# Antibody binding to an XRE family transcriptional regulator

Target, an XRE family transcriptional regulator from Pseudomonadota: MSLTAGQVRAARALLDWSQQKLSEESGVSLATIRRIESPRGPDRSTAPNKEAIRRSLENGGVLFLPKDGQGGAGVRLKK

Starting antibody Fv, numbered sequentially along each chain: VH: QVQLVQSGAEVKKPGASVKVSCKAFGYTFTSKIIHWVRQAPGQGLEWVGWINPKNDATNYAQKFQGRVTMTRDTSISTAYMELSRLRSDDTAVYYCARLRAPLIRLDIWGQGTMVTVSS VL: DIQMTQSPSSVSASVGDRVTIACRASESIDDELNWYQQRPGKAPQLLIYAASTLESGVPSRFSGSGSGTDFTLTINSLQPEDFATYYCQQSGAVSFTFGGGTKLEIK

Backbone model:
């Protein structure tokens, strides 16, 4: 269930979403999104905020990939 | 003129369900998240949850998980909140309100719907 | 959840007075705090967002200040129409929480 700052930035880039757009889609404030996208920012953020961001990006068309034996945490387009 | 108009007052018995509607006017309904907030008589404001009308995504306060369902019908610009297994302490005025981002705030509120739960 | 503590629970003041209402968050919420006014029998109305920004159409006698955990709403030169209950609300988490309210009564 972890979500990294890099995964959030990459997901937004894949969707061509600004941080403002992500705020509009998730209901999470721009300040919180900037904080979550900072180094180690997700570790200092609440689970509800991270879940709202994750769900919004997934609904936008990305799939989050956990780290595994093949590679680190990532994100890809669903189609 | 931007406006949220809610359905009329409801009287329910314990164990029943209630479904409150919230119709949006004067803006693109799917562009803004709708929050639901309730207020028991003589009490403060309590957050219930929100729905994103664009994609049906929802987030519910822990207290209401399992009893509340939020839906919408984009063809009539209307959001709904359904609360099941009602009990007397669910008696409250239920408000819908529009979220503004990125500076998060509830800028437009519906007039409120009184839901009374009594035997 | 972030707990919001509002004080006082009620205040009685005269027209023309300056009234200050306090709100404290259980953890830092930066400037992500809103104030709402609720007149009797009416829906809440947004007064102030982002701690200090007045919503359009709100009289300049209202002001907000604070950041982190301690916030205040100030009404300068109280008017009869300011009789209402005031709520603070944190917007730093998607799970919104409200203060318990401050009922302002006009003497």

Every binding outcome here is computed from predicted structures, and neither is measured.

## CDR-H3 and CDR-L3

Does L to N at heavy-chain position 99 make the antibody a weaker binder?

Prediction: Yes, weaker, so the starting design remains the parent, the design on which the next mutation is made. Heavy-chain L99, in CDR-H3, only grazes target G27, yet with asparagine the complex cannot be modelled confidently. So faint a contact does not explain the loss, although leucine may help support the loop.

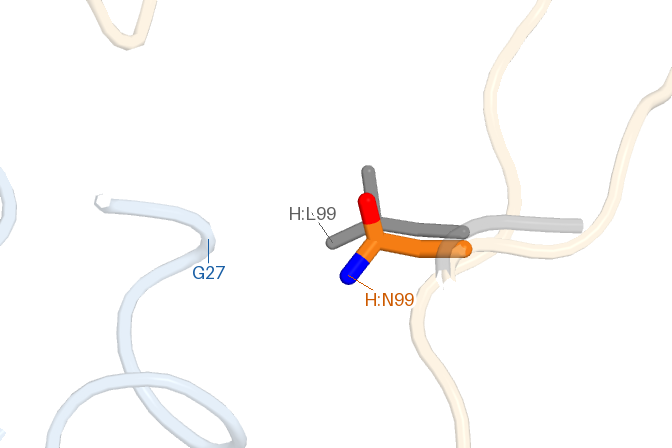
L to N at heavy-chain position 99 beside target G27, with the old side chain gray, the new one orange and the target blue. Only one of the repeated predictions is pictured each time, with dashes for its possible hydrogen bonds; the discussion ignores those that don't recur across predictions.

Should I worry that A to D at light-chain position 93 might wreck binding?

Prediction: No, it should greatly enhance it, and this candidate becomes the parent. Light-chain A93, in CDR-L3, just brushes target N49. Aspartate hydrogen-bonds to target T46 and rests against T46 and P48. The gain probably comes from a longer, polar side chain reaching a threonine that a methyl group cannot bond with.

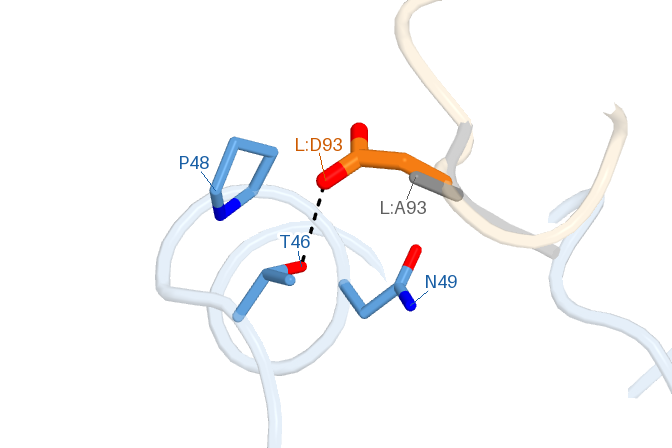
A to D at light-chain position 93, with target T46, P48 and N49.

Will the target be bound less tightly after S to H at light-chain position 95?

Prediction: No, about equally tightly, and the parent keeps its serine. Light-chain S95 only skims target P48, whereas the larger histidine ring lies against it. Extra contact with this proline seems to bring little net benefit.

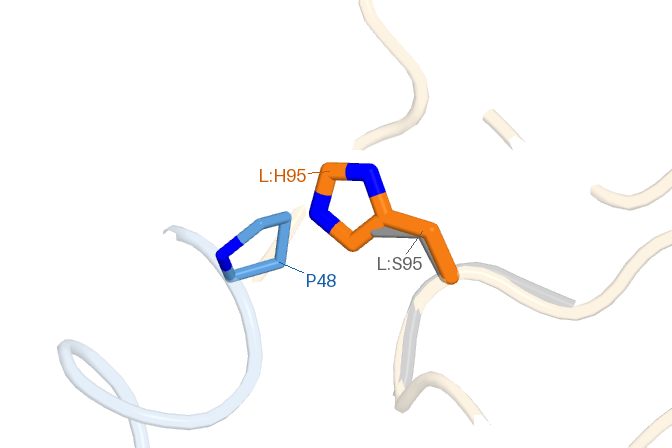
S to H at light-chain position 95, with target P48.

## The target's G27 to S29 loop and its surroundings

Does the candidate with A to V at heavy-chain position 57 and I to F at heavy-chain position 104 retain less affinity than the parent?

Prediction: Yes, far less, and neither mutation is kept. Heavy-chain A57 lightly touches target R55 and N59, while valine packs against R55. At heavy-chain position 104, phenylalanine covers target G27, V28 and S29, just as isoleucine does.

Other contacts shift. Heavy-chain W50 gains packing with target S26, and light-chain V94 with target G27 and N49. However, heavy-chain A101 leaves target E24, and backbone hydrogen bonds disappear between heavy-chain P102 and target L30 and between light-chain G92 and target N49. Added bulk may push the interface out of register, but neither mutation can be blamed alone.

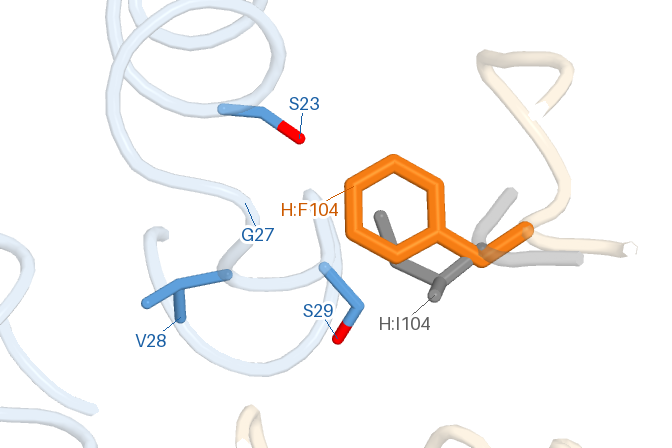
I to F at heavy-chain position 104, with target S23, G27, V28 and S29.

What do I to L at heavy-chain position 104 and E to H at light-chain position 32 do to the interaction?

Prediction: They loosen it greatly, and the parent stands. In the parent, heavy-chain I104 lies along target G27 to S29, and light-chain E32, in CDR-L1, hydrogen-bonds to target S29 and T32. The candidate has no reliable bound arrangement, so its contacts are unknown. Leucine branches differently from isoleucine, and histidine removes a negative charge near target R35, so either could contribute.

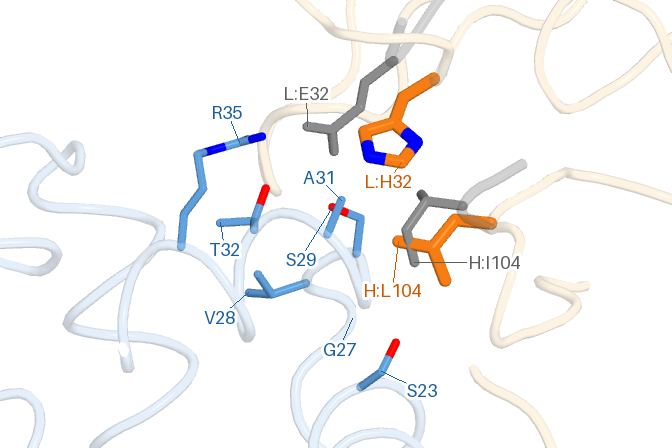
I to L at heavy-chain position 104 and E to H at light-chain position 32, with target residues including G27, V28, S29, T32 and R35.

Do E to D at light-chain position 32 and D to S at light-chain position 93 make the antibody a weaker binder?

Prediction: No, a stronger one, and both mutations pass into the new parent. Light-chain D32 keeps the charge and the hydrogen bond to target S29 but loses the bond to T32. Light-chain S93 gives up aspartate's bond and packing, only brushing target T46, P48 and N49. Meanwhile, light-chain D30 gains packing against target A31.

The shorter acid may let CDR-L1 settle closer to the target helix. Still, the contacts do not clearly explain the gain, and the two mutations' effects cannot be separated.

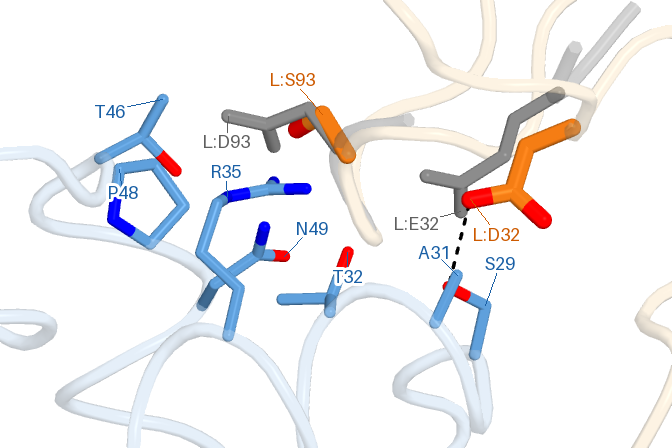
E to D at light-chain position 32 and D to S at light-chain position 93, with target residues including S29, A31, T32, T46 and P48.

Is there reason to fear that V to K at light-chain position 94 might spoil binding?

Prediction: Yes, binding is expected to worsen sharply, so valine stays. Light-chain V94 nestles against target V28, P48 and A52 and makes a backbone hydrogen bond with N49. With lysine, the antibody cannot be placed on the target with confidence. A long, charged side chain probably fits poorly on this small nonpolar patch.

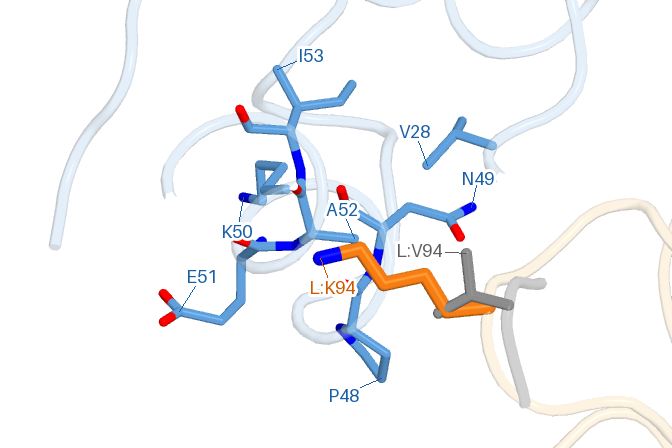
V to K at light-chain position 94, overlaid on the parent's pose, with target residues including V28, P48, N49 and A52.

## CDR-H2 and the third loop of each chain

Will the target be held less tightly after N to I at heavy-chain position 55?

Prediction: No, more tightly, and this candidate becomes the parent. Heavy-chain N55, in CDR-H2, hardly reaches target N59, whereas isoleucine packs against both target R55 and N59. These helix residues have polar tips, but their carbon stems plausibly offer a surface for a hydrophobic side chain.

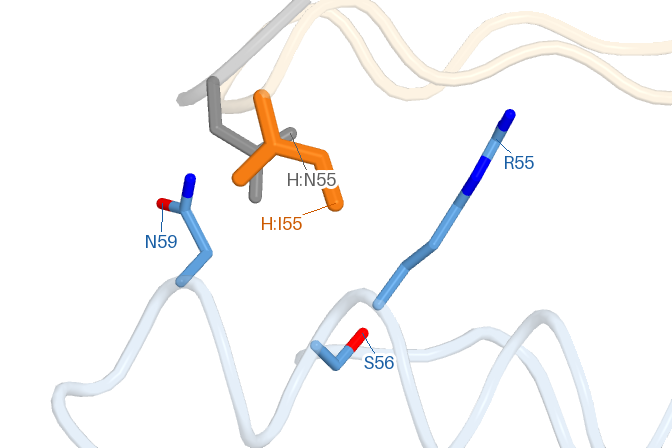
N to I at heavy-chain position 55, with target R55, S56 and N59.

Does the candidate with I to A at heavy-chain position 104 retain less affinity than the parent?

Prediction: Yes, it retains less, and isoleucine stays. Heavy-chain I104 spans target G27, V28 and S29, while alanine reaches only S29. Light-chain D30 also loses its packing with target A31. Heavy-chain K54 and L99 gain packing with target E25 and G27 respectively, and heavy-chain P102 gains a backbone hydrogen bond to target S23. These apparently do not make up for the lost coverage of the target loop.

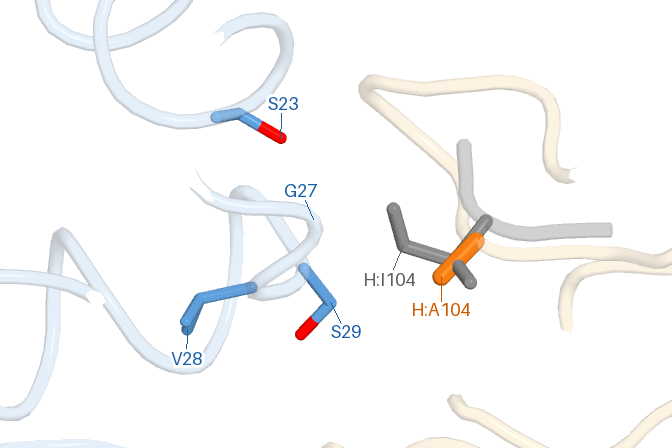
I to A at heavy-chain position 104, with target S23, G27, V28 and S29.

What does V to S at light-chain position 94 do to the interaction?

Prediction: It loosens it greatly, so the parent is unchanged. Serine preserves the backbone hydrogen bond with target N49 but loses valine's packing against V28 and P48. Together with the lysine result, this suggests that the position depends on a nonpolar side chain and that the backbone bond alone is not enough.

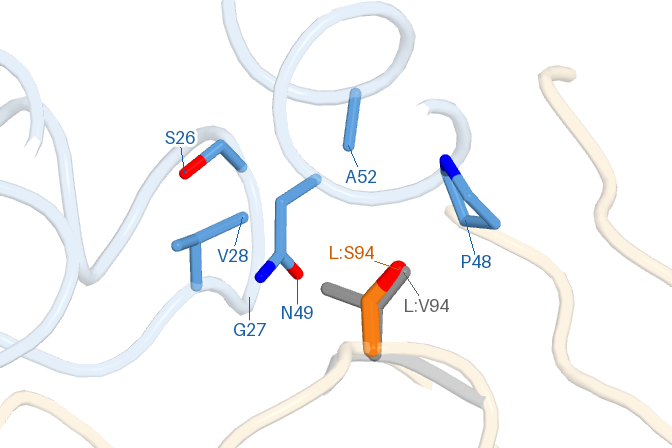
V to S at light-chain position 94, with target residues including V28, P48 and N49.

Does I to F at heavy-chain position 55 make the antibody a weaker binder?

Prediction: No, binding is essentially unchanged, and the parent keeps isoleucine. Phenylalanine still leans on target N59, though no longer on target R55. The site seems to accept either hydrophobic shape, so packing against the arginine is probably not essential.

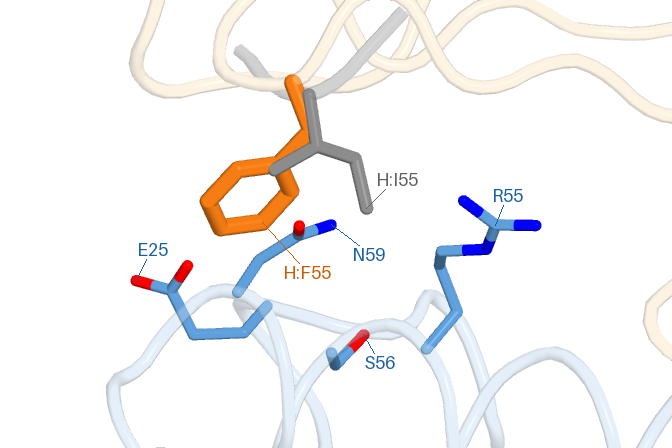
I to F at heavy-chain position 55, with target E25, R55, S56 and N59.

Should I worry that A to E at heavy-chain position 57 and S to T at light-chain position 93 might wreck binding?

Prediction: Yes, binding is expected to be much worse, and both mutations are dropped. Glutamate presses against target R55, which alanine only grazes. Threonine, like serine, makes marginal contact with target T46 and N49, and heavy-chain P102 gains a backbone hydrogen bond to target S23.

These contacts do not account for the loss. No salt bridge appears between the glutamate and the arginine, despite their opposite charges. Both candidates that enlarge heavy-chain A57 fare badly, which may indicate crowding, but each carries another mutation.

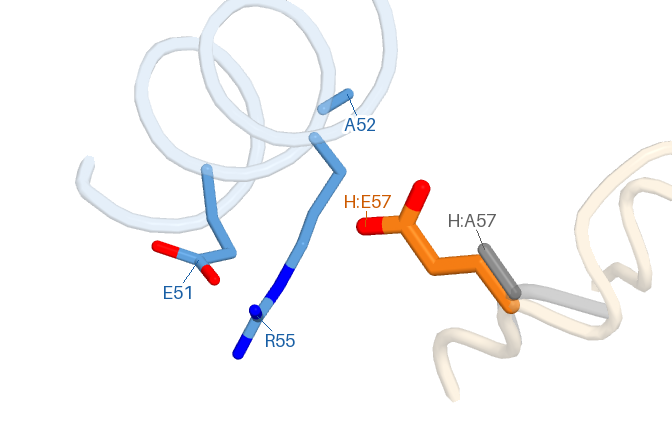
A to E at heavy-chain position 57, with target E51, A52 and R55.

## Around target L30, P48 and E25

Will the target be bound less tightly after P to L at heavy-chain position 102?

Prediction: Yes, far less tightly, so proline stays. Heavy-chain P102, in CDR-H3, sits against target Q20 and L30, and its backbone hydrogen-bonds to that of L30. Leucine keeps the bond and the Q20 contact but loses the packing with L30. Proline's compact ring probably both fits this surface and holds the loop in shape.

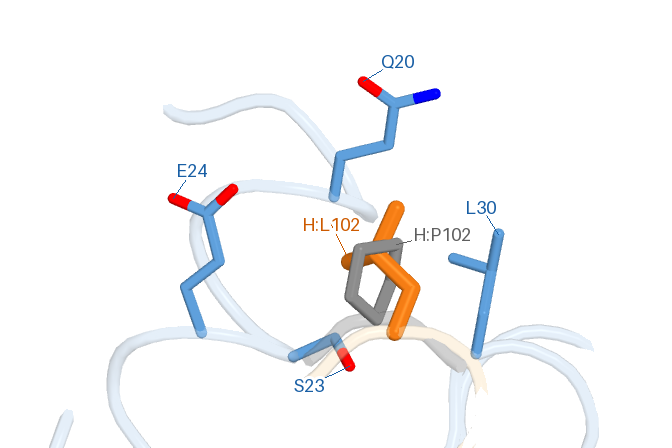
P to L at heavy-chain position 102, with target Q20, S23, E24 and L30.

Does the candidate with S to D at light-chain position 93 and V to L at light-chain position 94 retain less affinity than the parent?

Prediction: Yes, it retains less, and neither mutation is carried forward. Aspartate restores the hydrogen bond and packing with target T46 that serine lacks. Leucine keeps the backbone bond with target N49, but lies against G27 and V28 where valine meets V28 and P48. Since aspartate helps when it replaces alanine, leucine is the likelier cause, although neither mutation is tested alone in this parent.

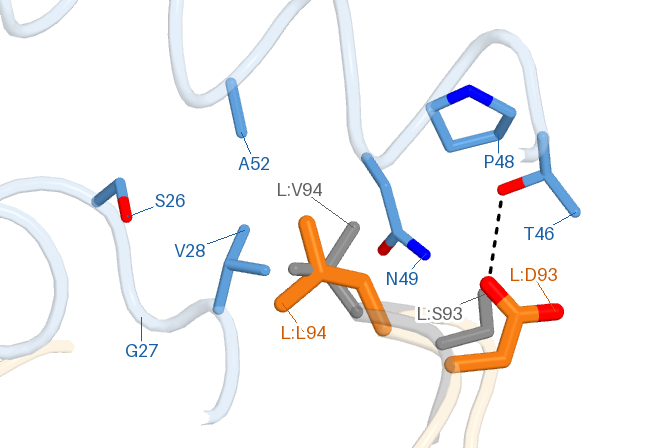
S to D at light-chain position 93 and V to L at light-chain position 94, with target residues including G27, V28, T46, P48 and N49.

What does P to S at heavy-chain position 102 do to the interaction?

Prediction: It loosens it, and the parent stands. Serine still contacts target L30 but loses the backbone hydrogen bond to it, along with the packing against Q20. Heavy-chain L99 gains packing with target G27. Serine costs less than leucine, but each preserves only part of proline's contacts, which again suggests that the ring's shape matters.

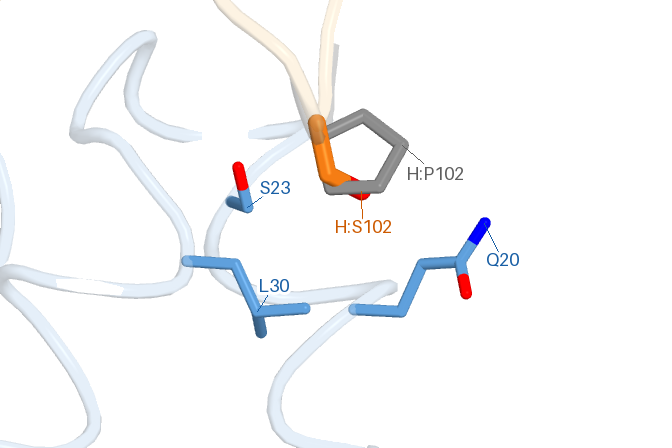
P to S at heavy-chain position 102, with target Q20, S23 and L30.

Does I to L at heavy-chain position 33 make the antibody a weaker binder?

Prediction: No, binding is about the same, and the mutation is not kept. Either side chain at this CDR-H1 position only skims target E25, S26 and G27. A conservative exchange with so little contact plausibly leaves the interface undisturbed.

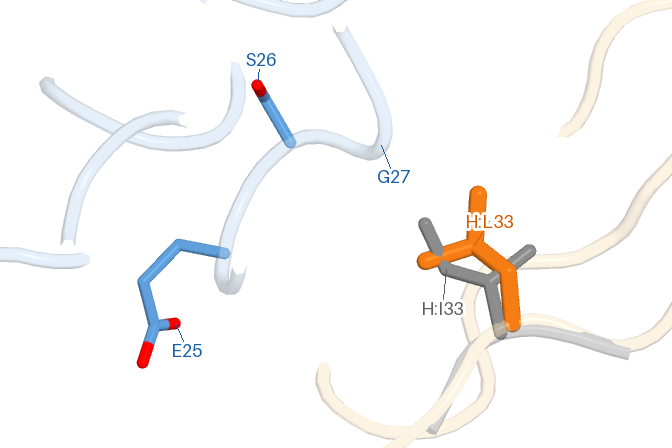
I to L at heavy-chain position 33, with target E25, S26 and G27.

## The whole interface

The best design overall combines E to D at light-chain position 32, A to S at light-chain position 93 (by way of D) and N to I at heavy-chain position 55. It is predicted to bind far better than the starting design, and its interface is modelled with confidence.

Its sequence: VH: QVQLVQSGAEVKKPGASVKVSCKAFGYTFTSKIIHWVRQAPGQGLEWVGWINPKIDATNYAQKFQGRVTMTRDTSISTAYMELSRLRSDDTAVYYCARLRAPLIRLDIWGQGTMVTVSS VL: DIQMTQSPSSVSASVGDRVTIACRASESIDDDLNWYQQRPGKAPQLLIYAASTLESGVPSRFSGSGSGTDFTLTINSLQPEDFATYYCQQSGSVSFTFGGGTKLEIK

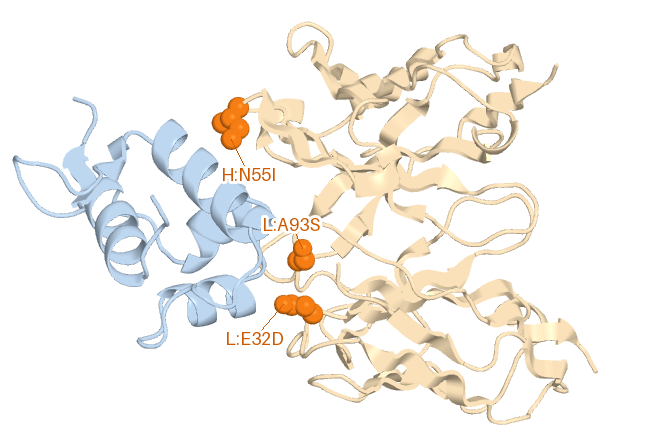
The whole final complex, with the target pale blue, the antibody pale orange and the side chains that differ from the start as orange spheres.

The predictions favor a core of closely fitted nonpolar side chains: proline at heavy-chain position 102 against target Q20 and L30, isoleucine at heavy-chain position 104 along target G27 to S29, and valine at light-chain position 94 against target V28 and P48. A hydrophobic residue at heavy-chain position 55, either isoleucine or phenylalanine, suits the helix around target N59.

Polar contacts complete the modelled interface. Light-chain D32 hydrogen-bonds to target S29, and the backbone of light-chain G92 to target T32 and N49. Salt bridges, untested by mutation, join light-chain D30 to target R35 and heavy-chain K54 to target E25. At light-chain position 93, the predictions favor aspartate over alanine, and serine does well alongside light-chain D32.

The predictions argue against serine or lysine at light-chain position 94, shrinking heavy-chain I104, replacing heavy-chain P102, and asparagine in place of heavy-chain L99. Less certainly, because the evidence comes from paired mutations, they also disfavor enlarging heavy-chain A57 or light-chain V94, reshaping heavy-chain I104, and histidine at light-chain position 32.